User: An isoleucine on one of the target's helices sits in the middle of this site, ringed by hydrophobic side chains from a 71-residue minibinder. The target is archaeal 30S ribosomal protein S9.

Target: MTNKKTINTSGKRKQAIARASLKAGKGTVTINNISIDVYSPEMAKLRIQEPLILAGARAKGVNVRIKVRGGGVTGQADAVRLALAKALAEHDNTLKQVFLDYDRQLLVADVRRKESSKPNSHGQARAKRQKSYR

Starting binder: SEFGRYAMRYIRSILRQARKHPEFAGMREAEFSDADLERVAEVLGLDDLPGNVGQDFLRIMKREMRKVRNQ

In silico complex, binder last:
């Protein structure tokens, strides 16, 4: 029976897919082998740091290695953010409520806002189009 | 600015967590001085975060909160 545990999570945003591996350690965070401290652009870096900032002391001593591929800069940042938040929440379950109080998008893969479920789903609106020549 | 508005969402959440501690209970947003923010960072463990994450965010917090106090 081992007491050591590695937490593996994933996050997807648009075409970007991130996988996070969290375990106890010295407190390092890397994305594609690059330290989070030098991640660019600054807005993307802030988005990725968000779960760590909210976790505070509960993120002490975690090592997180994140691999992300696909999508663009914004999608990758959001995918990484999601995978990281899930990993932290599994590491310390009290973080689930903290993240939900802040922004449920941190833990939910489906990030569509309620406007994506906007009511013109009824509809013969469909269509149109124009694919008739095939 | 767009960065500042985005950052303020994080800051407000941090202050909400800080208000759960007796020394910050009931404090209004504009009442947090730079020294109070340093204390918040310490109490919430931002100093324990990897690399420069905590120190960079404390700097951002102070900058944005000075704008709030000056309104």
């Amino acid at each position: 029976m081992t007491n050591k545990k590695t937490i593996n999570t994933s996050g997807k945003r648009k075409q970007a897919i991130a996988r996070a591996s969290l375990k106890a350690g010295k407190g390092t965070v890397t994305i594609n082998n690059i330290s989070i401290d030098v991640y660019s652009p600054e807005m993307a870096k802030l988005r990725i740091q968000e779960p760590l900032i909210l976790a505070g002391a509960r993120a002490k001593g975690v090592n997180v290695r994140i691999k992300v591929r696909g999508g663009g800069v914004t999608g990758q940042a959001d995918a990484v953010r999601l995978a990281l938040a899930k990993a932290l929440a599994e590491h310390d379950n009290t973080l689930k409520q903290v993240f939900l109080d802040y922004d449920r998008q941190l833990l939910v893969a489906d990030v569509r806002r309620k406007e994506s479920s906007k009511p013109n789903s009824h509809g013969q609106a469909r269509a149109k189009r124009q694919k008739s020549y095939r | 600015s767009e960065f500042g508005r985005y950052a303020m969402r994080y800051i407000r959440s941090i202050l909400r967590q800080a208000r759960k501690h007796p020394e910050f209970a009931g404090m209004r947003e504009a009442e947090f001085s730079d020294a109070d923010l340093e204390r918040v960072a310490e109490v919430l463990g931002l100093d324990d975060l990897p690399g420069n994450v905590g120190q960079d965010f404390l700097r951002i917090m102070k900058r944005e909160m000075r704008k709030v106090r000056n309104q």

How do they fit together?

Model: Every structure and outcome here is a computed prediction rather than a measurement. That isoleucine, target I53, meets binder I14, L46 and F57. The binder's first helix lies across target M43, L46 and Y102, its loop reaches target G27 and K60, and its third helix forms a salt bridge with target K45. Each design is compared with its parent, the best so far.

User: What comes of L to G at position 46, D to G at 48 and F to Y at 57 in the binder?

Model: The design ranks far lower, with no reliable pose. In the parent, binder L46 and F57 cover target I53, and D48 touches target K60. The glycines may strip packing and loosen the loop, but their effect cannot be separated from the tyrosine's.

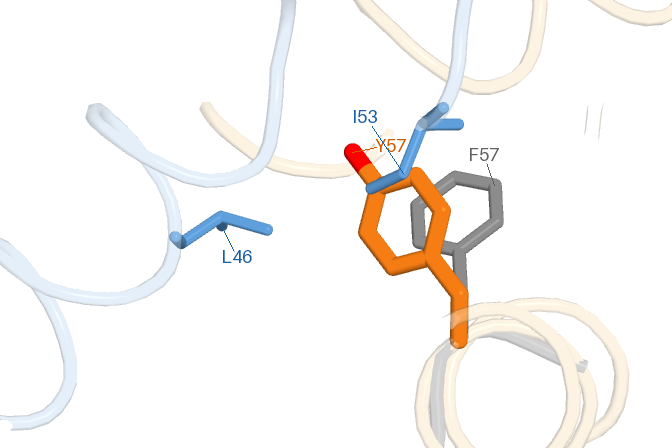
F to Y at position 57, overlaid on the parent's pose near target L46 and I53, with the old side chain gray, the new one orange and target residues blue. Only one of the repeated predictions is pictured each time, with dashes for its possible hydrogen bonds; the description keeps to bonds found in a majority of the models.

User: And N to Y at position 52?

Model: This change is predicted to destabilize the complex greatly. Binder N52 hydrogen-bonds to target D37 through its backbone, and the variant has no dependable placement. Tyrosine has the same backbone atoms, so perhaps its ring fits this loop poorly.

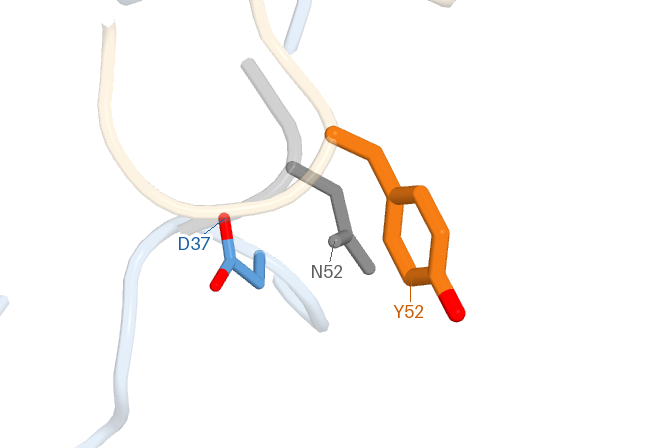
N to Y at position 52, beside target D37.

User: How about R to K at position 9 with G to L at 51?

Model: The pair ranks far lower. Binder R9 only grazes target Y102, as G51 does target G27 and D37, and the new pose is uncertain, so contacts explain little. The loop may need glycine's backbone freedom.

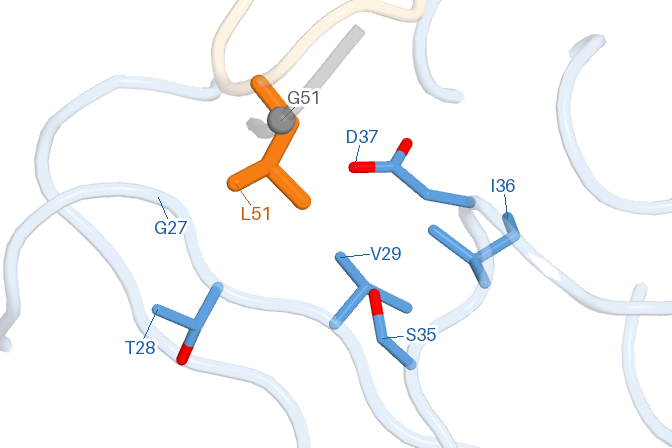
G to L at position 51, near target G27, V29 and D37.

User: What about E to W at position 2, D to F at 48 and N to S at 52?

Model: Together they rank far below the parent. The original residues meet target M43, K60 and D37 respectively. Without a trustworthy new pose, the cause stays open.

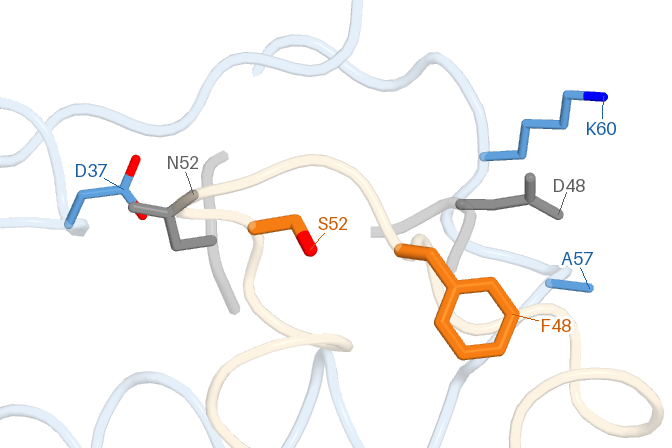
D to F at position 48 and N to S at 52, overlaid on the parent's pose near target D37, A57 and K60.

User: What does P to I at position 50 do?

Model: It is predicted to destabilize the complex. Binder P50 rests against target G27 and V29, while the isoleucine version cannot be placed with confidence. Proline's ring may hold the loop in shape.

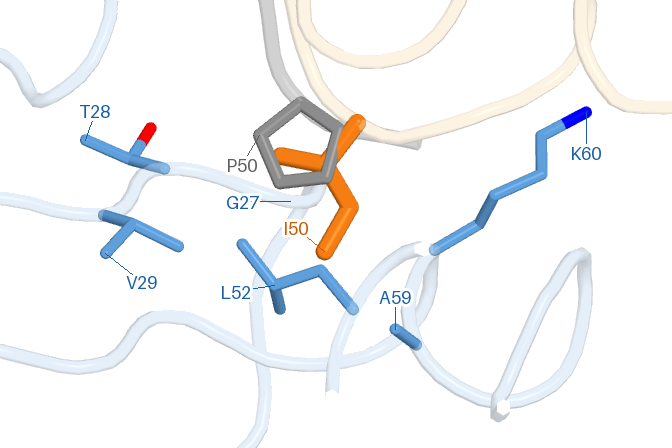
P to I at position 50, near target G27, T28 and V29.

User: And E to M at position 2 with V to A at 53?

Model: That ranks lower, and its pose is unresolved. In the parent, E2 touches target M43 and V53 touches target Q49. Alanine may leave a gap, though either change could be responsible.

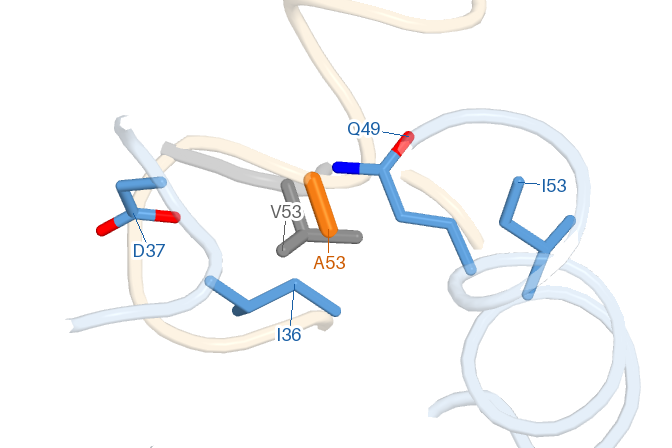
V to A at position 53, near target I36, D37, Q49 and I53.

User: How do Y to M at position 10 and L to Q at 49 fare?

Model: The design ranks far higher and becomes the parent. Binder M10 gives up tyrosine's hydrogen bond to the target L46 backbone and its contact with target Y102, but keeps packing against target L46 and E50 and reaches I53. A flexible nonpolar chain may suit that patch better. Binder Q49 stays against target L52 and bonds to its backbone, losing target G56. Meanwhile, binder Y6 switches its hydrogen bond from target R47 to E50. This comparison alone credits neither change.

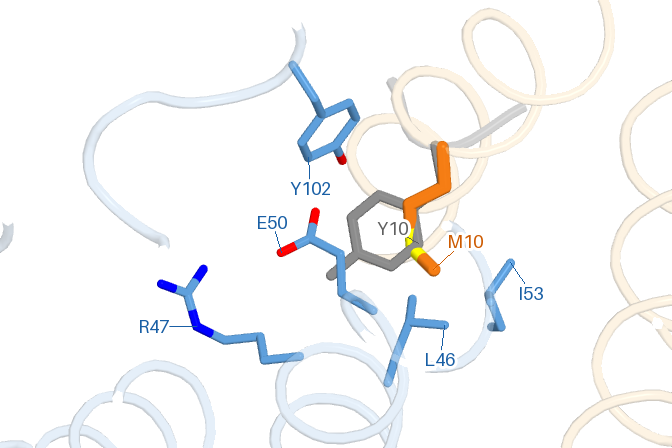
Y to M at position 10, among target L46, E50, I53 and Y102.

User: What about G to W at position 45, N to Y at 52 and D to Y at 56?

Model: These are predicted to destabilize the complex strongly. Binder W45 gains packing on target G56 and A57, but Y52 loses the backbone bond to target D37, and Y56 trades the salt bridge with target K45 for a hydrogen bond to E42. The lost polar links may outweigh the gains.

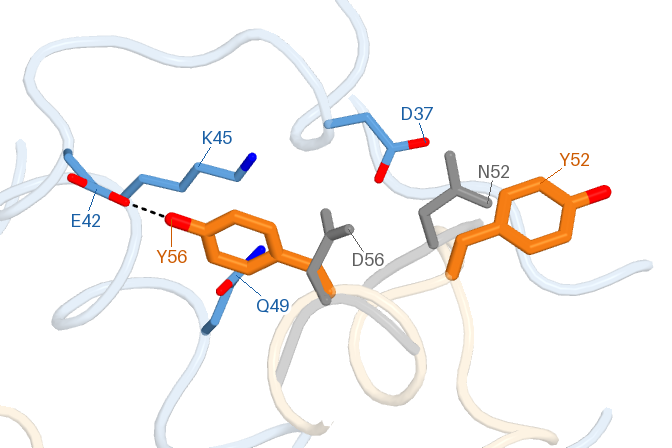
D to Y at position 56 and N to Y at 52, near target D37, E42 and K45.

User: And R to D at position 9, Q to L at 49 and F to L at 57?

Model: This design ranks far lower. Binder D9 loses arginine's contact with target Y102 and its salt bridge to D103. Binder L49 meets target I53 and G56, but L57 no longer reaches target L46, and binder I14 and L46 come off target I53. The reversed charge and thinner hydrophobic cover are both plausible causes.

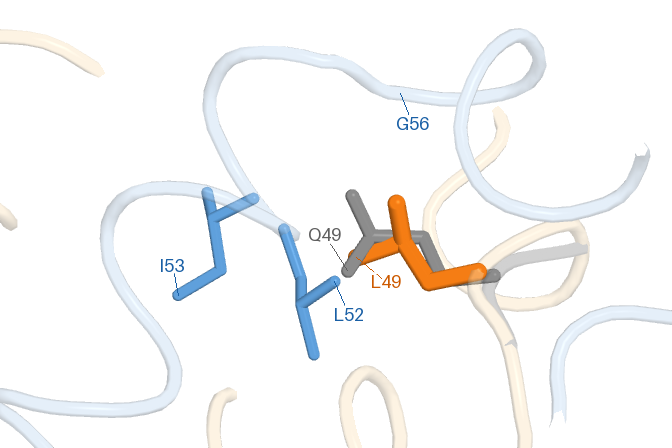
Q to L at position 49, with the parent overlaid on the new pose, near target L52, I53 and G56.

User: What follows from L to G at position 46, P to G at 50 and V to T at 53?

Model: A large destabilization is predicted. The pose shifts, and none of the new residues keeps a stable contact, where the old ones covered target G27 to V29, Q49, L52 and I53. This stretch probably depends on nonpolar bulk.

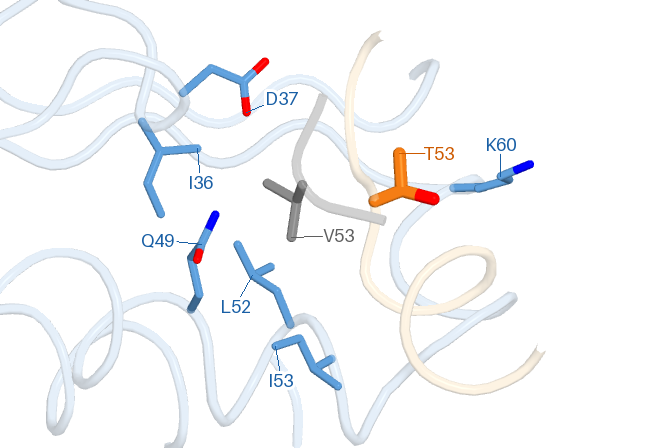
V to T at position 53, near target Q49, L52 and I53.

User: How about Q to R at position 17 with D to E at 48?

Model: It ranks lower than the parent. Binder R17 bonds to the backbone of target L54, which glutamine only brushed, and residue 48 moves from target K60 to A57. These contacts do not clearly explain the drop.

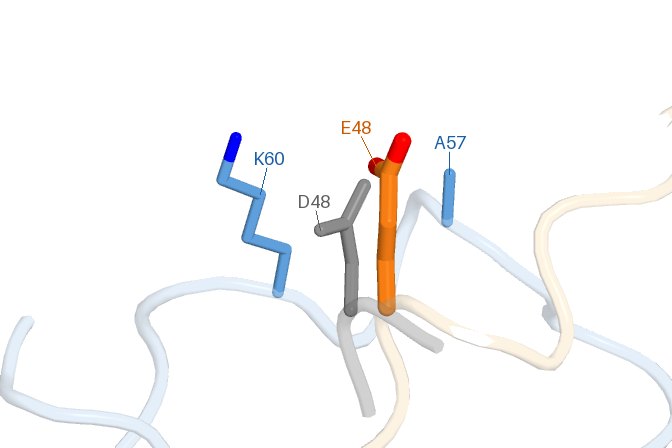
D to E at position 48, near target A57 and K60.

User: And Q to L at position 49 alone?

Model: This is predicted to stabilize the complex, and it is carried forward. Leucine gives up the bond to the target L52 backbone but lies against target L52, I53 and G56, a surface that seems to prefer a nonpolar partner. The new parent differs from the start only by M10, so the earlier large gain traces to the methionine.

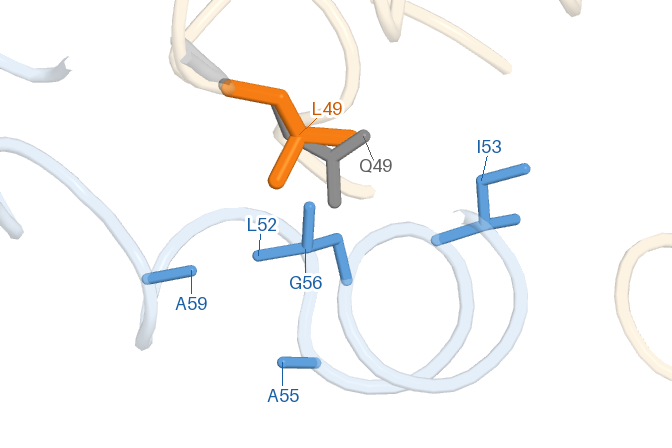
Q to L at position 49, near target L52, I53 and G56.

User: What about E to W at position 2, Y to N at 6 and P to H at 50?

Model: The combination ranks far lower. Binder W2 spreads over target M43, L46 and R47, and H50 bonds to the target G27 backbone while leaving V29. Binder N6, however, loses tyrosine's broad packing and its hydrogen bonds to target R47 and E50. That loss may matter, as may the missing proline.

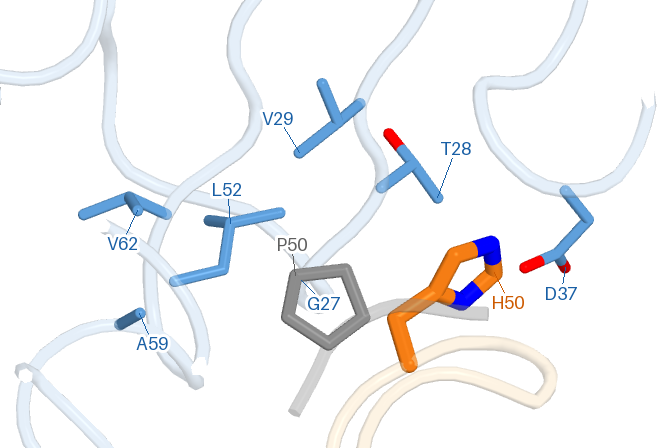
P to H at position 50, near target G27, T28 and V29.

User: How do M to V at position 10, L to E at 49 and F to Y at 57 do?

Model: They are predicted to destabilize the complex severely, leaving no credible pose. The parent's residues all touch target I53, so shortening one and making the others charged or more polar probably disrupts that cluster.

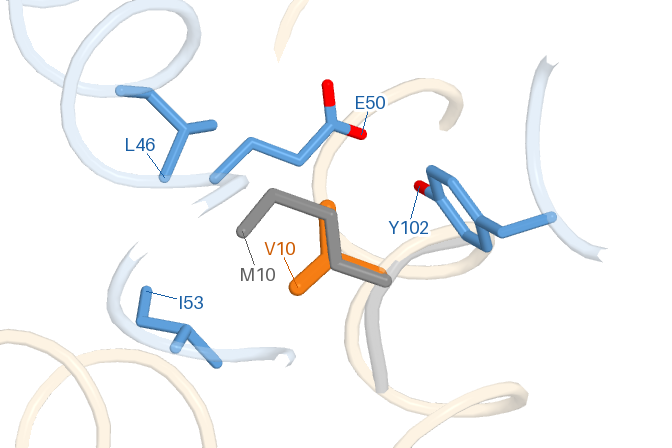
M to V at position 10, overlaid on the parent's pose near target L46, E50, I53 and Y102.

User: And L to R at position 44, G to L at 45 and L to V at 49?

Model: That design ranks lower. Binder L45 gains contact with target A57, but R44 loses the backbone hydrogen bond to that residue, and the shorter V49 misses target I53. Either loss could contribute.

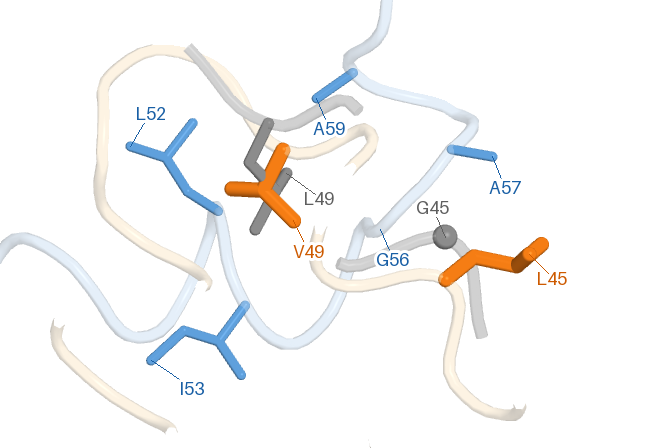
L to V at position 49 and G to L at 45, near target L52, I53, G56 and A57.

User: What comes of F to E at position 3, D to E at 48 and P to F at 50?

Model: It ranks far below the parent. Binder E3 loses phenylalanine's contact with target L46 and brings a negative charge near target E42, where repulsion is likely. Binder E48 has no lasting contact, and D47 takes over at target K60. Binder F50 touches more of the target than proline did, yet does not rescue the design.

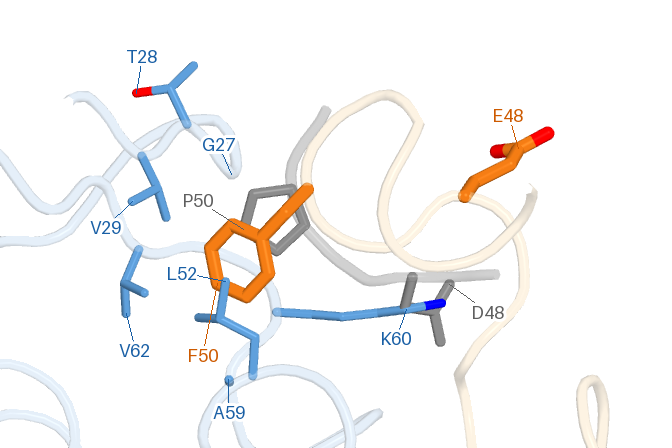
P to F at position 50 and D to E at 48, near target V29, L52, K60 and V62.

User: What about M to L at position 10, L to S at 44 and D to E at 48?

Model: The design ranks higher, and these changes are kept. Binder L10 leaves target L46, holds E50 and I53, and adds L54 and Y102. Binder S44 loses the backbone bond to target A57, while the longer E48 touches A57 and forms a salt bridge with target K60. The packing or the charge pair may help, but neither is isolated, and E48 also appears in lower-ranked designs.

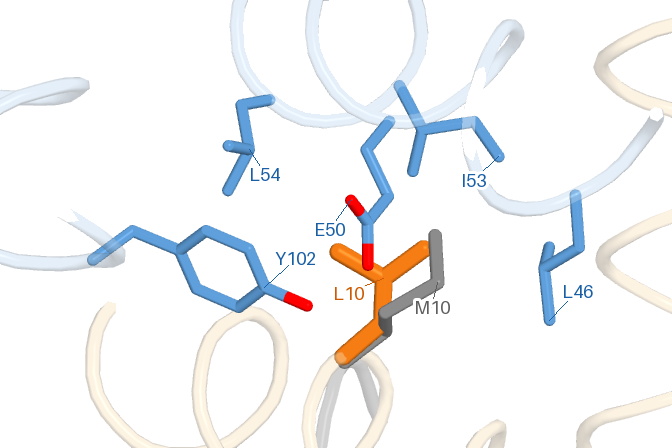
M to L at position 10, among target L46, E50, I53, L54 and Y102.

User: Which design ranks highest overall?

Model: That one, which ranks far above the start. It carries Y to L at position 10, L to S at 44 and D to E at 48.

Its sequence: SEFGRYAMRLIRSILRQARKHPEFAGMREAEFSDADLERVAEVSGLDELPGNVGQDFLRIMKREMRKVRNQ

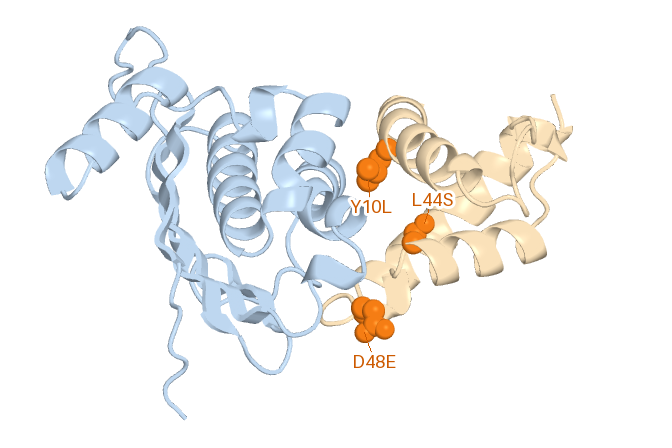
The whole final complex, with the target pale blue, the binder pale orange and side chains that differ from the start as orange spheres.

User: So what does this target want from a binder?

Model: The predictions favor a hydrophobic cluster around target I53, built from binder L10, I14, L46, L49, V53 and F57. The cleanest comparisons support methionine over tyrosine at position 10, where leucine also serves, and leucine over glutamine at 49. Aromatic binder F3 and Y6 cover target M43 and L46, with Y6 also bonding to target R47 and E50. At the rim, acidic binder E48 and D56 pair with target K60 and K45.

They also favor keeping binder P50 and N52, since the lone change tried at each ranks lower. With less certainty, because the changes come in groups, they argue against glycine at binder position 46, acids at 3 or 9 near target E42 or D103, and smaller side chains at 6, 53 or 57.